Target, an RNA polymerase sigma factor 70 region 4 type 2 domain-containing protein from Acidimicrobiales (possibly a single domain of it): MGVRFEDLVERDGRRLRGALVAAFGTDLGADAAAEALAYGWENWERVGRMENPVGYLFRVGYNLAKRQRDRESRRPLFPAPAPADLPHVEPGLLAALTELTESQRIAVVLVHAYGWPLIEVAELLEVSHSTVRTHVARALEQLQAQLEVHQDVD

Starting design, an 84-residue minibinder: SMILVLIVFLLFALEFADNEKDIREAVENIMKHLEELPDSEQKRKLMELLRRIIEEKVSDPEEAIRRVMKFMREEGFIPPEGDQ

In silico complex, binder last:
């Protein structure tokens, strides 16, 4: 009887969606998150007994989105801005995220936007704790350089 | 600056927020990271803005985003719109 599905959705659903959007962009990522959550709901007796249900559902969504991306190839992560599509997001925000590698983008969003501890991100991405720390540090360095006005040299 | 980086992540989290609880969680997370930065006038102003969002129990993500965007314009992180 461990965690209820509703508890997972309330606690982790937004973070799962954020991770998949960070990896695959708004369209594929949101669709993958919805499909992963639907899979979890339909299979909760098995998935809810796992040590890391949200990590499992992330991998379900990741694999679904990866297969879809491979078929459609070369879609922009965040489509060219039209005000009606993303009226609430600063135009430079999504561009800055696309400059990161996929692993850097996922790690920094989970840690800094959603407050995930590094150990949970490591478990989710199946990498070492030190690898996550490196991804976050490099992502922050790139974002700082990219989002600041170019400074004079000398 | 690191302040700008934190604002970027706040805006990302707010884009996917649905209610007051989501907004409060996003804001509280950013305030925690912001506290780690050296003191500055921009840090103080941003902390005050975020504290008011929590105190007012803002439940509309669009309103929270508008306040953050106004802060960005006032502080020079993004240009003001032209007077043409």
């Amino acid at each position: 009887m461990g965690v209820r599905f509703e508890d997972l959705v309330e606690r982790d659903g937004r973070r799962l969606r954020g991770a998949l959007v960070a990896a695959f962009g708004t369209d594929l990522g949101a669709d993958a998150a919805a499909e992963a959550l639907a899979y979890g709901w339909e299979n909760w007796e098995r998935v809810g007994r796992m040590e890391n249900p949200v990590g499992y559902l992330f991998r379900v969504g990741y694999n679904l989105a990866k297969r879809q991306r491979d078929r459609e190839s070369r879609r922009p992560l965040f489509p060219a801005p039209a005000p009606a599509d993303l009226p609430h997001v600063e135009p430079g925000l999504l561009a800055a995220l696309t400059e990161l590698t996929e692993s850097q983008r996922i790690a920094v969003v989970l840690v800094h936007a959603y407050g995930w501890p590094l150990i949970e991100v490591a478990e989710l991405l199946e990498v070492s704790h030190s690898t996550v720390r490196t991804h976050v540090a490099r992502a922050l360095e790139q974002l700082q350089a990219q989002l600041e006005v170019h400074q004079d040299v000398d | 600056s690191m302040i700008l980086v934190l604002i970027v992540f706040l805006l990302f989290a707010l884009e996917f927020a649905d209610n007051e609880k989501d907004i409060r969680e996003a804001v509280e997370n950013i305030m925690k990271h912001l506290e780690e930065l050296p003191d500055s006038e921009q840090k103080r102003k941003l902390m005050e803005l975020l504290r008011r969002i929590i105190e007012e129990k803002v439940s509309d993500p669009e309103e929270a985003i508008r306040r953050v965007m106004k802060f960005m314009r006032e502080e020079g992180f993004i240009p003001p719109e032209g007077d043409q």

The site combines a largely nonpolar helical surface, including the target's Leu93, Leu97, Val109, Ala113, Tyr114, Leu143 and Leu147, with a basic patch at Arg14 and Arg17 and a loop around His88. The binder lays its first helix across this surface, with helices 2 and 4 adding contacts. Nothing here was measured experimentally: all structures and effects on binding are computational predictions.

Q: What does p.Ala13Ile, in the binder's first helix, do to the starting design?

A: Predicted binding stays about the same. Alanine touches the target's Ala113, and the larger isoleucine also reaches Tyr114. Some contacts form elsewhere, while binder Glu62 loses its hydrogen bond to target His88. There seems to be room for the bulk but no net benefit, so alanine stays.

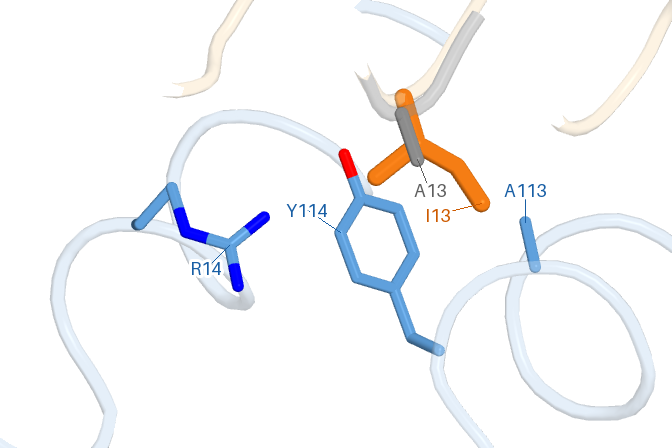
Binder change p.Ala13Ile, with the old side chain in gray, the new one in orange and the target's Arg14, Ala113 and Tyr114 in blue. Only one of the repeated predictions is pictured each time, with dashes for its possible hydrogen bonds; the discussion ignores those that don't recur across predictions.

Q: How does the design fare with p.Phe9His, one turn earlier in that helix?

A: The modelled interface deteriorates sharply. Phenylalanine lies among the target's Val108, Val109, His112, Ala113 and Leu143; with histidine, the binder cannot be placed reliably. A smaller, polar ring is probably a poor fit for this mostly nonpolar pocket.

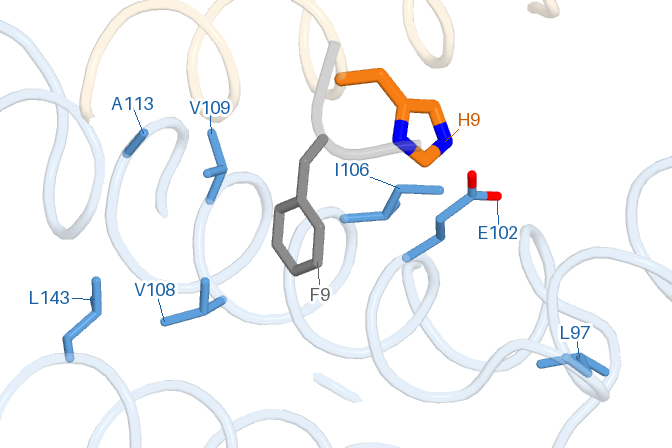
Binder change p.Phe9His near the target's Val108, Val109, Ala113 and Leu143.

Q: What follows from p.Asp22Ser, in helix 2?

A: The modelled interaction is essentially unchanged. Aspartate forms a salt bridge with the target's Arg14, whereas serine makes no consistent contact. That ion pair appears to contribute little, perhaps because water competes for both charges. The starting design remains the best so far.

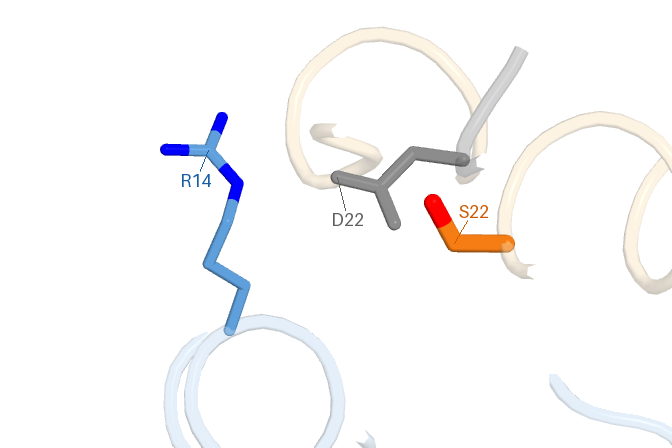
Binder change p.Asp22Ser beside the target's Arg14.

Q: What is the effect of p.Phe16Asn, at the end of helix 1?

A: The modelled interface improves. Phenylalanine rests against the target's Arg14, Arg17 and Val21, while asparagine hydrogen-bonds to Arg17. Binder Phe9 also gains target Leu140, and binder Phe12 gains Phe78 and Leu94, although the bond from Glu62 to target His88 is lost. A small, neutral polar group may suit this edge and let the helix settle. The change is carried forward.

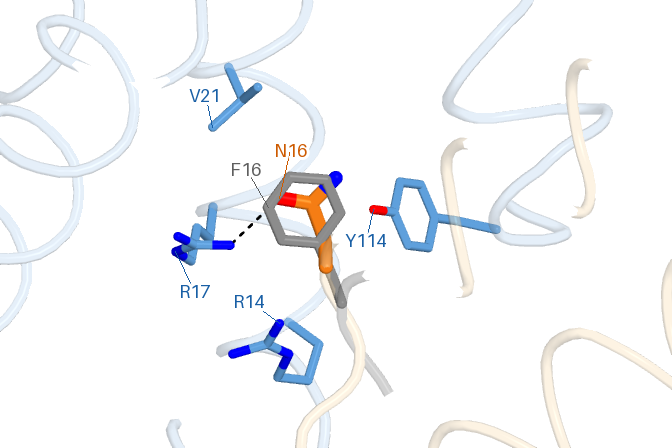
Binder change p.Phe16Asn with the target's Arg14, Arg17, Val21 and Tyr114.

Q: With Asn16 in place, what does p.Phe12Tyr do?

A: It is computed to be about neutral. Phenylalanine sits in a broad pocket formed by the target's Val21, Ala22, Phe78, Leu94, Leu97, Val109 and Tyr114. Tyrosine keeps Val109 and Tyr114 and hydrogen-bonds to the Ala22 backbone, which may offset the packing it gives up. Phenylalanine is retained.

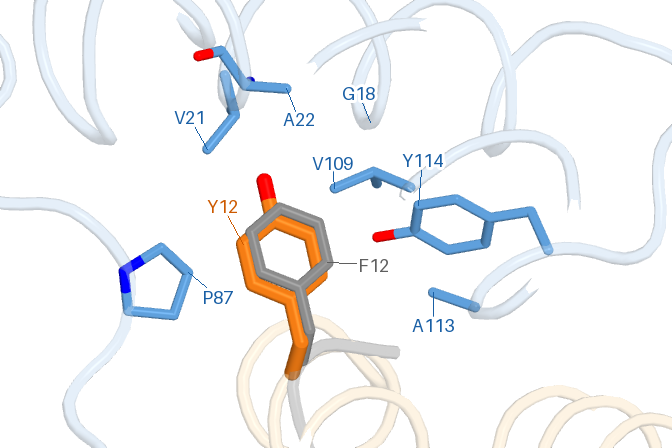
Binder change p.Phe12Tyr among the target's Val21, Ala22, Val109 and Tyr114.

Q: And p.Phe12Asn, at the same position?

A: This design is a far poorer predicted binder. The broad packing of phenylalanine gives way to a complex with no dependable arrangement. Since tyrosine is tolerated, the pocket probably needs the bulk and nonpolar face of a ring, which a short amide cannot supply.

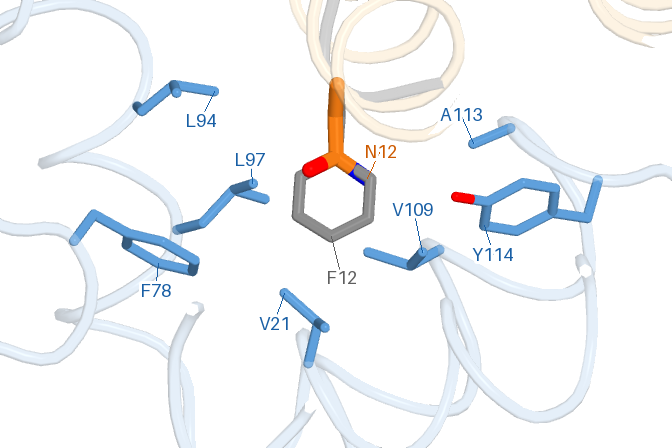
Binder change p.Phe12Asn, laid onto the earlier design's pose, with the target's Phe78, Leu97, Val109 and Tyr114.

Q: How does p.Asn16Asp compare with the best design so far?

A: The modelled interaction gets weaker. In place of asparagine's hydrogen bond to target Arg17, aspartate forms salt bridges with Arg14 and Arg17. Other contacts shift as well: binder Phe9, Phe12 and Met72 lose the target's Leu140, Leu94 and Leu93, respectively. The charge may draw the binder toward the arginines at the expense of its nonpolar fit, so asparagine stays.

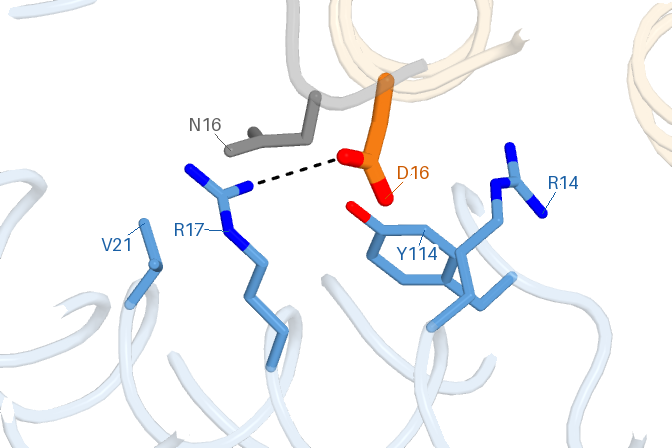
Binder change p.Asn16Asp next to the target's Arg14 and Arg17.

Q: What happens with p.Leu4Ala/p.Ala17Tyr, one in helix 1 and one in the loop after it?

A: The pair is computed to be unfavorable. Leucine leans on the target's Leu147, which alanine only grazes. At binder position 17, tyrosine reaches the target's Arg14 and Tyr114, where alanine had no regular partner. Lost packing at position 4 could outweigh that gain, but the effects of the two changes cannot be separated.

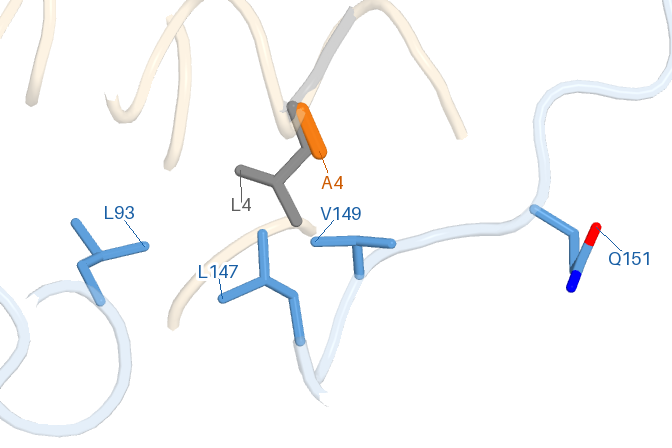
Binder change p.Leu4Ala near the target's Leu93, Leu147 and Val149.

Q: What about p.Val5His/p.Met72Arg, in helices 1 and 4?

A: The modelled interaction gets much weaker. Beforehand, valine meets the target's Leu143 and Gln144, and methionine meets Leu93; afterwards, the binder's position is uncertain. Both changes bring polar groups to places that touch a leucine, so either or both could be responsible.

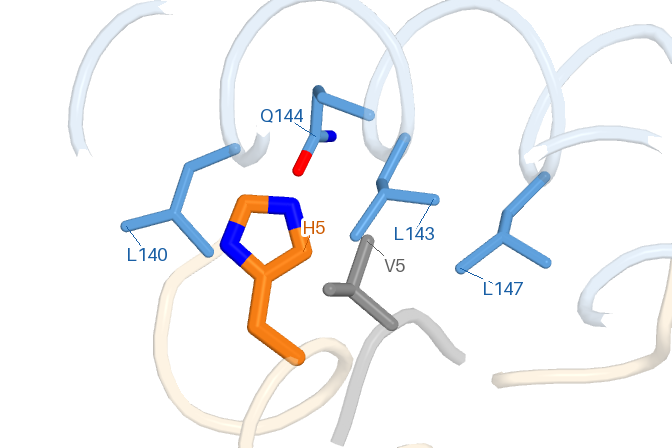
Binder change p.Val5His with the target's Leu140, Leu143, Gln144 and Leu147.

Q: What does p.Phe9Ala do to the best design so far?

A: It is computed to be strongly unfavorable. The ring spans the target's Val108, Val109, His112, Ala113, Leu140 and Leu143, and without it no convincing complex emerges. Taken with the histidine result, this suggests that the pocket needs a side chain that is both large and nonpolar.

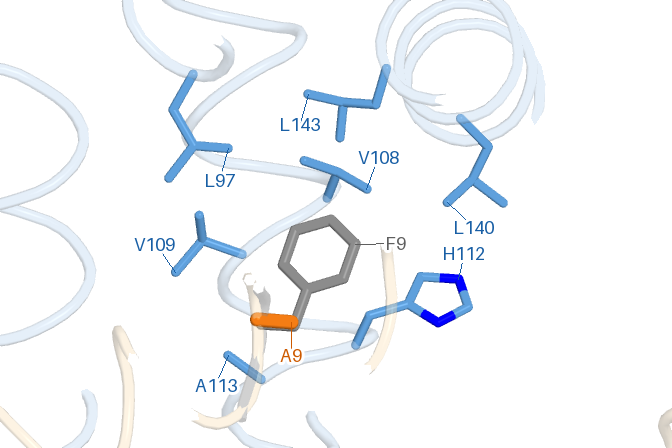
Binder change p.Phe9Ala, laid onto the earlier design's pose, with the target's Val108, Val109, His112 and Leu143.

Q: How does p.Val5Phe turn out?

A: The modelled interface deteriorates severely. Valine fits against the target's Leu143 and Gln144, but phenylalanine leaves the binder without a reliable placement. Both side chains are nonpolar, so size or shape is the likely problem. Crowding could also have contributed when histidine was tried here.

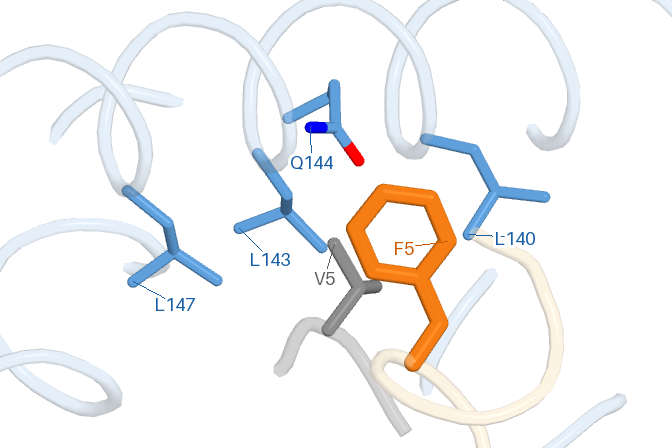
Binder change p.Val5Phe facing the target's Leu140, Leu143, Gln144 and Leu147.

Q: What comes of p.Glu15Tyr, late in helix 1?

A: The design is a better predicted binder. Glutamate only brushes the target's Val89. Tyrosine lies against Asp85 and Leu86 and hydrogen-bonds to the Asp85 backbone, though binder Phe12 loses target Leu94. The ring plausibly offers this target loop more surface, while removing a negative charge from an acidic neighborhood. Tyr15 joins Asn16 in the best design so far.

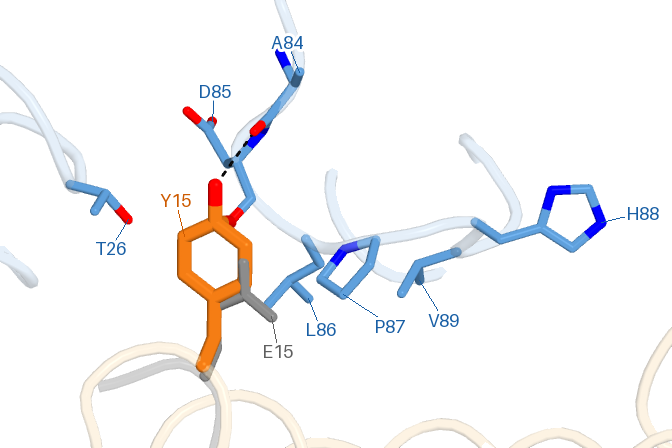
Binder change p.Glu15Tyr along the target's Asp85, Leu86 and Val89.

Q: How does that design respond to p.Leu4Trp?

A: Its modelled interaction gets weaker. Leucine touches the target's Leu147 and Gln151, whereas tryptophan keeps only Leu147. The large, rigid indole apparently fits this spot less well and adds no new partner.

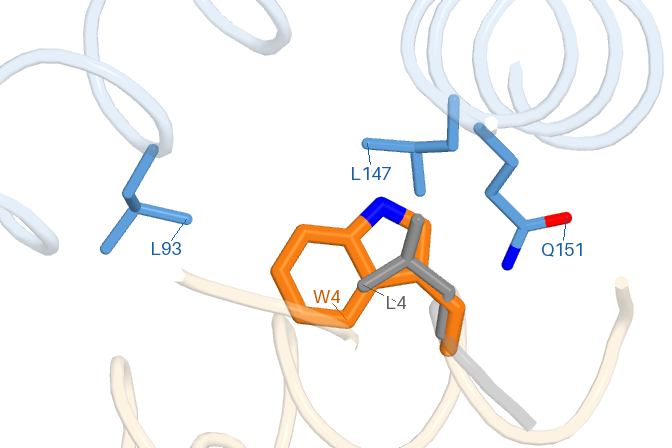
Binder change p.Leu4Trp near the target's Leu93, Leu147 and Gln151.

Q: What is the result of p.Ser1Thr, at the binder's amino terminus?

A: The change is computed to be unfavorable. Serine's backbone hydrogen-bonds to the target's Gln151, and threonine's bonds to Glu148 instead. This exchange of partners does not clearly explain the decline.

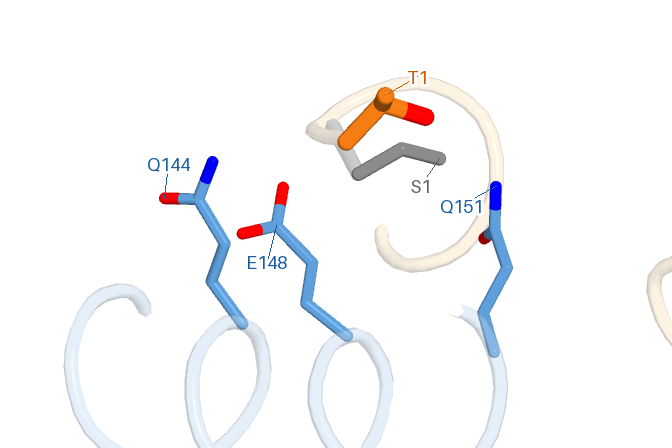
Binder change p.Ser1Thr with the target's Gln144, Glu148 and Gln151.

Q: Back at position 4, what does p.Leu4Phe do?

A: It gives a poorer predicted binder. Phenylalanine keeps the target's Leu147 and trades Gln151 for Leu93. Although that looks like a good nonpolar match, both aromatics tried here fall short of leucine, suggesting that its branched, moderate-sized shape fits better. Leu4 stays.

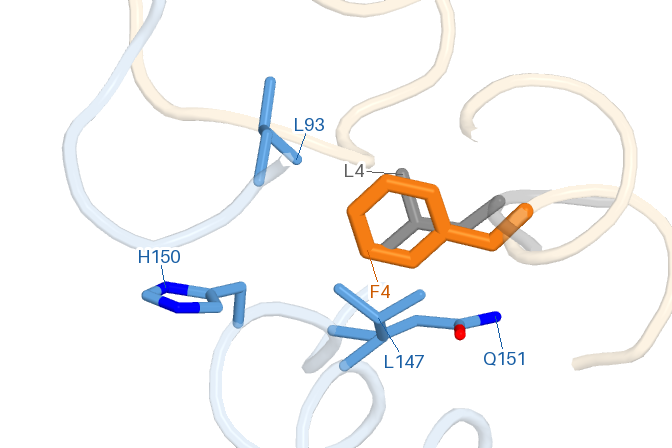
Binder change p.Leu4Phe among the target's Leu93, Leu147, His150 and Gln151.

Q: How does p.Asn29Leu, in helix 2, affect the complex?

A: The modelled interaction gets stronger. Asparagine hydrogen-bonds to the backbone of the target's His112; leucine gives this up and nestles against Ala113, Tyr114 and Gly115. Covering that patch is probably worth more than a polar bond that water could also supply. Leu29 is kept alongside Tyr15 and Asn16.

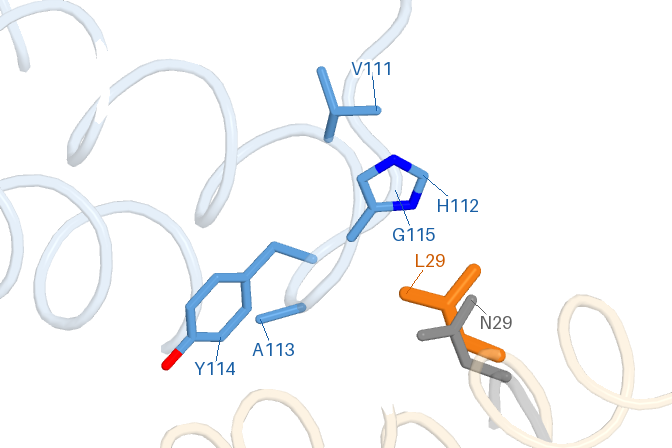
Binder change p.Asn29Leu beside the target's His112, Ala113, Tyr114 and Gly115.

Q: What happens with p.Met69Asn/p.Ile78Tyr, in helix 4 and the binder's tail?

A: Together they are computed to be favorable. Methionine contacts the target's Glu90 and Leu93, while asparagine hydrogen-bonds to the His88 backbone. At binder position 78, isoleucine touches target Glu90, but tyrosine has no lasting contact. The new bond may help secure the target loop, though neither change is tested alone. Both are carried forward.

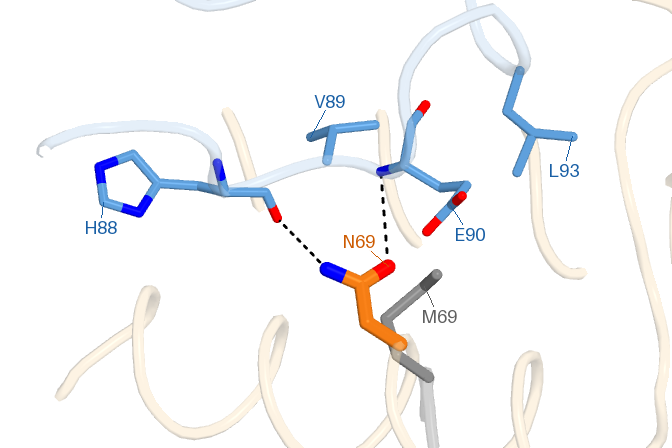
Binder change p.Met69Asn near the target's His88, Val89, Glu90 and Leu93.

Q: In this background, what does p.Tyr15Glu, a return to the starting residue, do?

A: The modelled interface deteriorates. Tyrosine and glutamate both touch the target's Val89, so contact partners alone do not explain the difference. The result agrees with the earlier preference for tyrosine, even though its bond to target Asp85 is no longer seen. The ring's surface or lack of charge may therefore matter more than that bond, and Tyr15 stays.

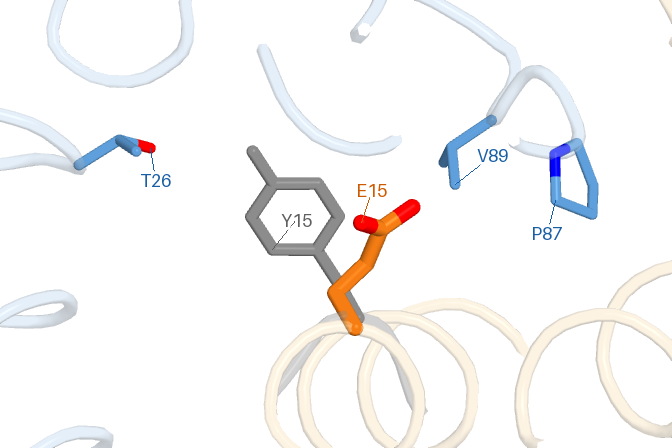
Binder change p.Tyr15Glu with the target's Thr26, Pro87 and Val89.

The best design overall carries p.Glu15Tyr/p.Phe16Asn/p.Asn29Leu/p.Met69Asn/p.Ile78Tyr. It is a far better predicted binder than the starting design, and its interface is modelled with confidence.

Final design: SMILVLIVFLLFALYNADNEKDIREAVELIMKHLEELPDSEQKRKLMELLRRIIEEKVSDPEEAIRRVNKFMREEGFYPPEGDQ

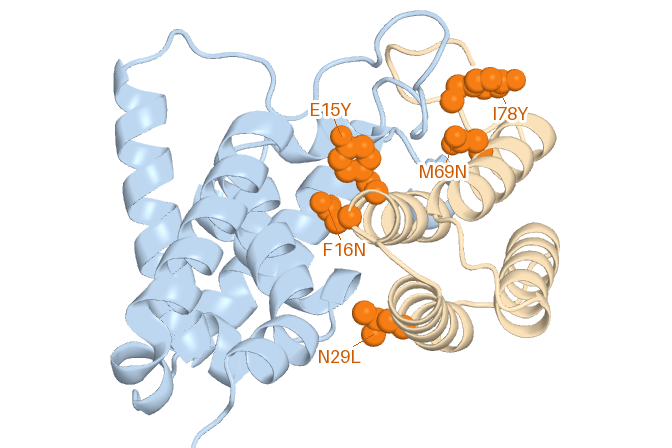
The whole final complex, with the target in pale blue, the binder in pale orange and side chains that differ from the start as orange spheres.

For this target, the predictions favor a closely fitted nonpolar face on the binder's first helix. Position 9 needs a large nonpolar ring for the pocket around target Val108 and Leu143. Position 12 needs an aromatic, phenylalanine or tyrosine, against target Val109 and Tyr114. Position 5 favors compact valine beside target Leu143, and position 4 favors leucine against Leu147.

Around that core, the models prefer tyrosine at binder position 15 beside target Val89, neutral asparagine at 16 facing Arg17, and leucine at 29 over Ala113 to Gly115. Asparagine at 69, bonded to the target's His88 backbone, is supported only together with tyrosine at 78. Binder positions 13 and 22 accept the substitutions tried with little effect.

The predictions argue against small or strongly polar replacements at binder positions 9 and 12, rings at 4 and 5, threonine at 1, and acidic residues at 15 and 16. Salt bridges to the target's arginines bring no evident advantage where tested, so preserving the nonpolar fit is expected to matter more than pairing charges.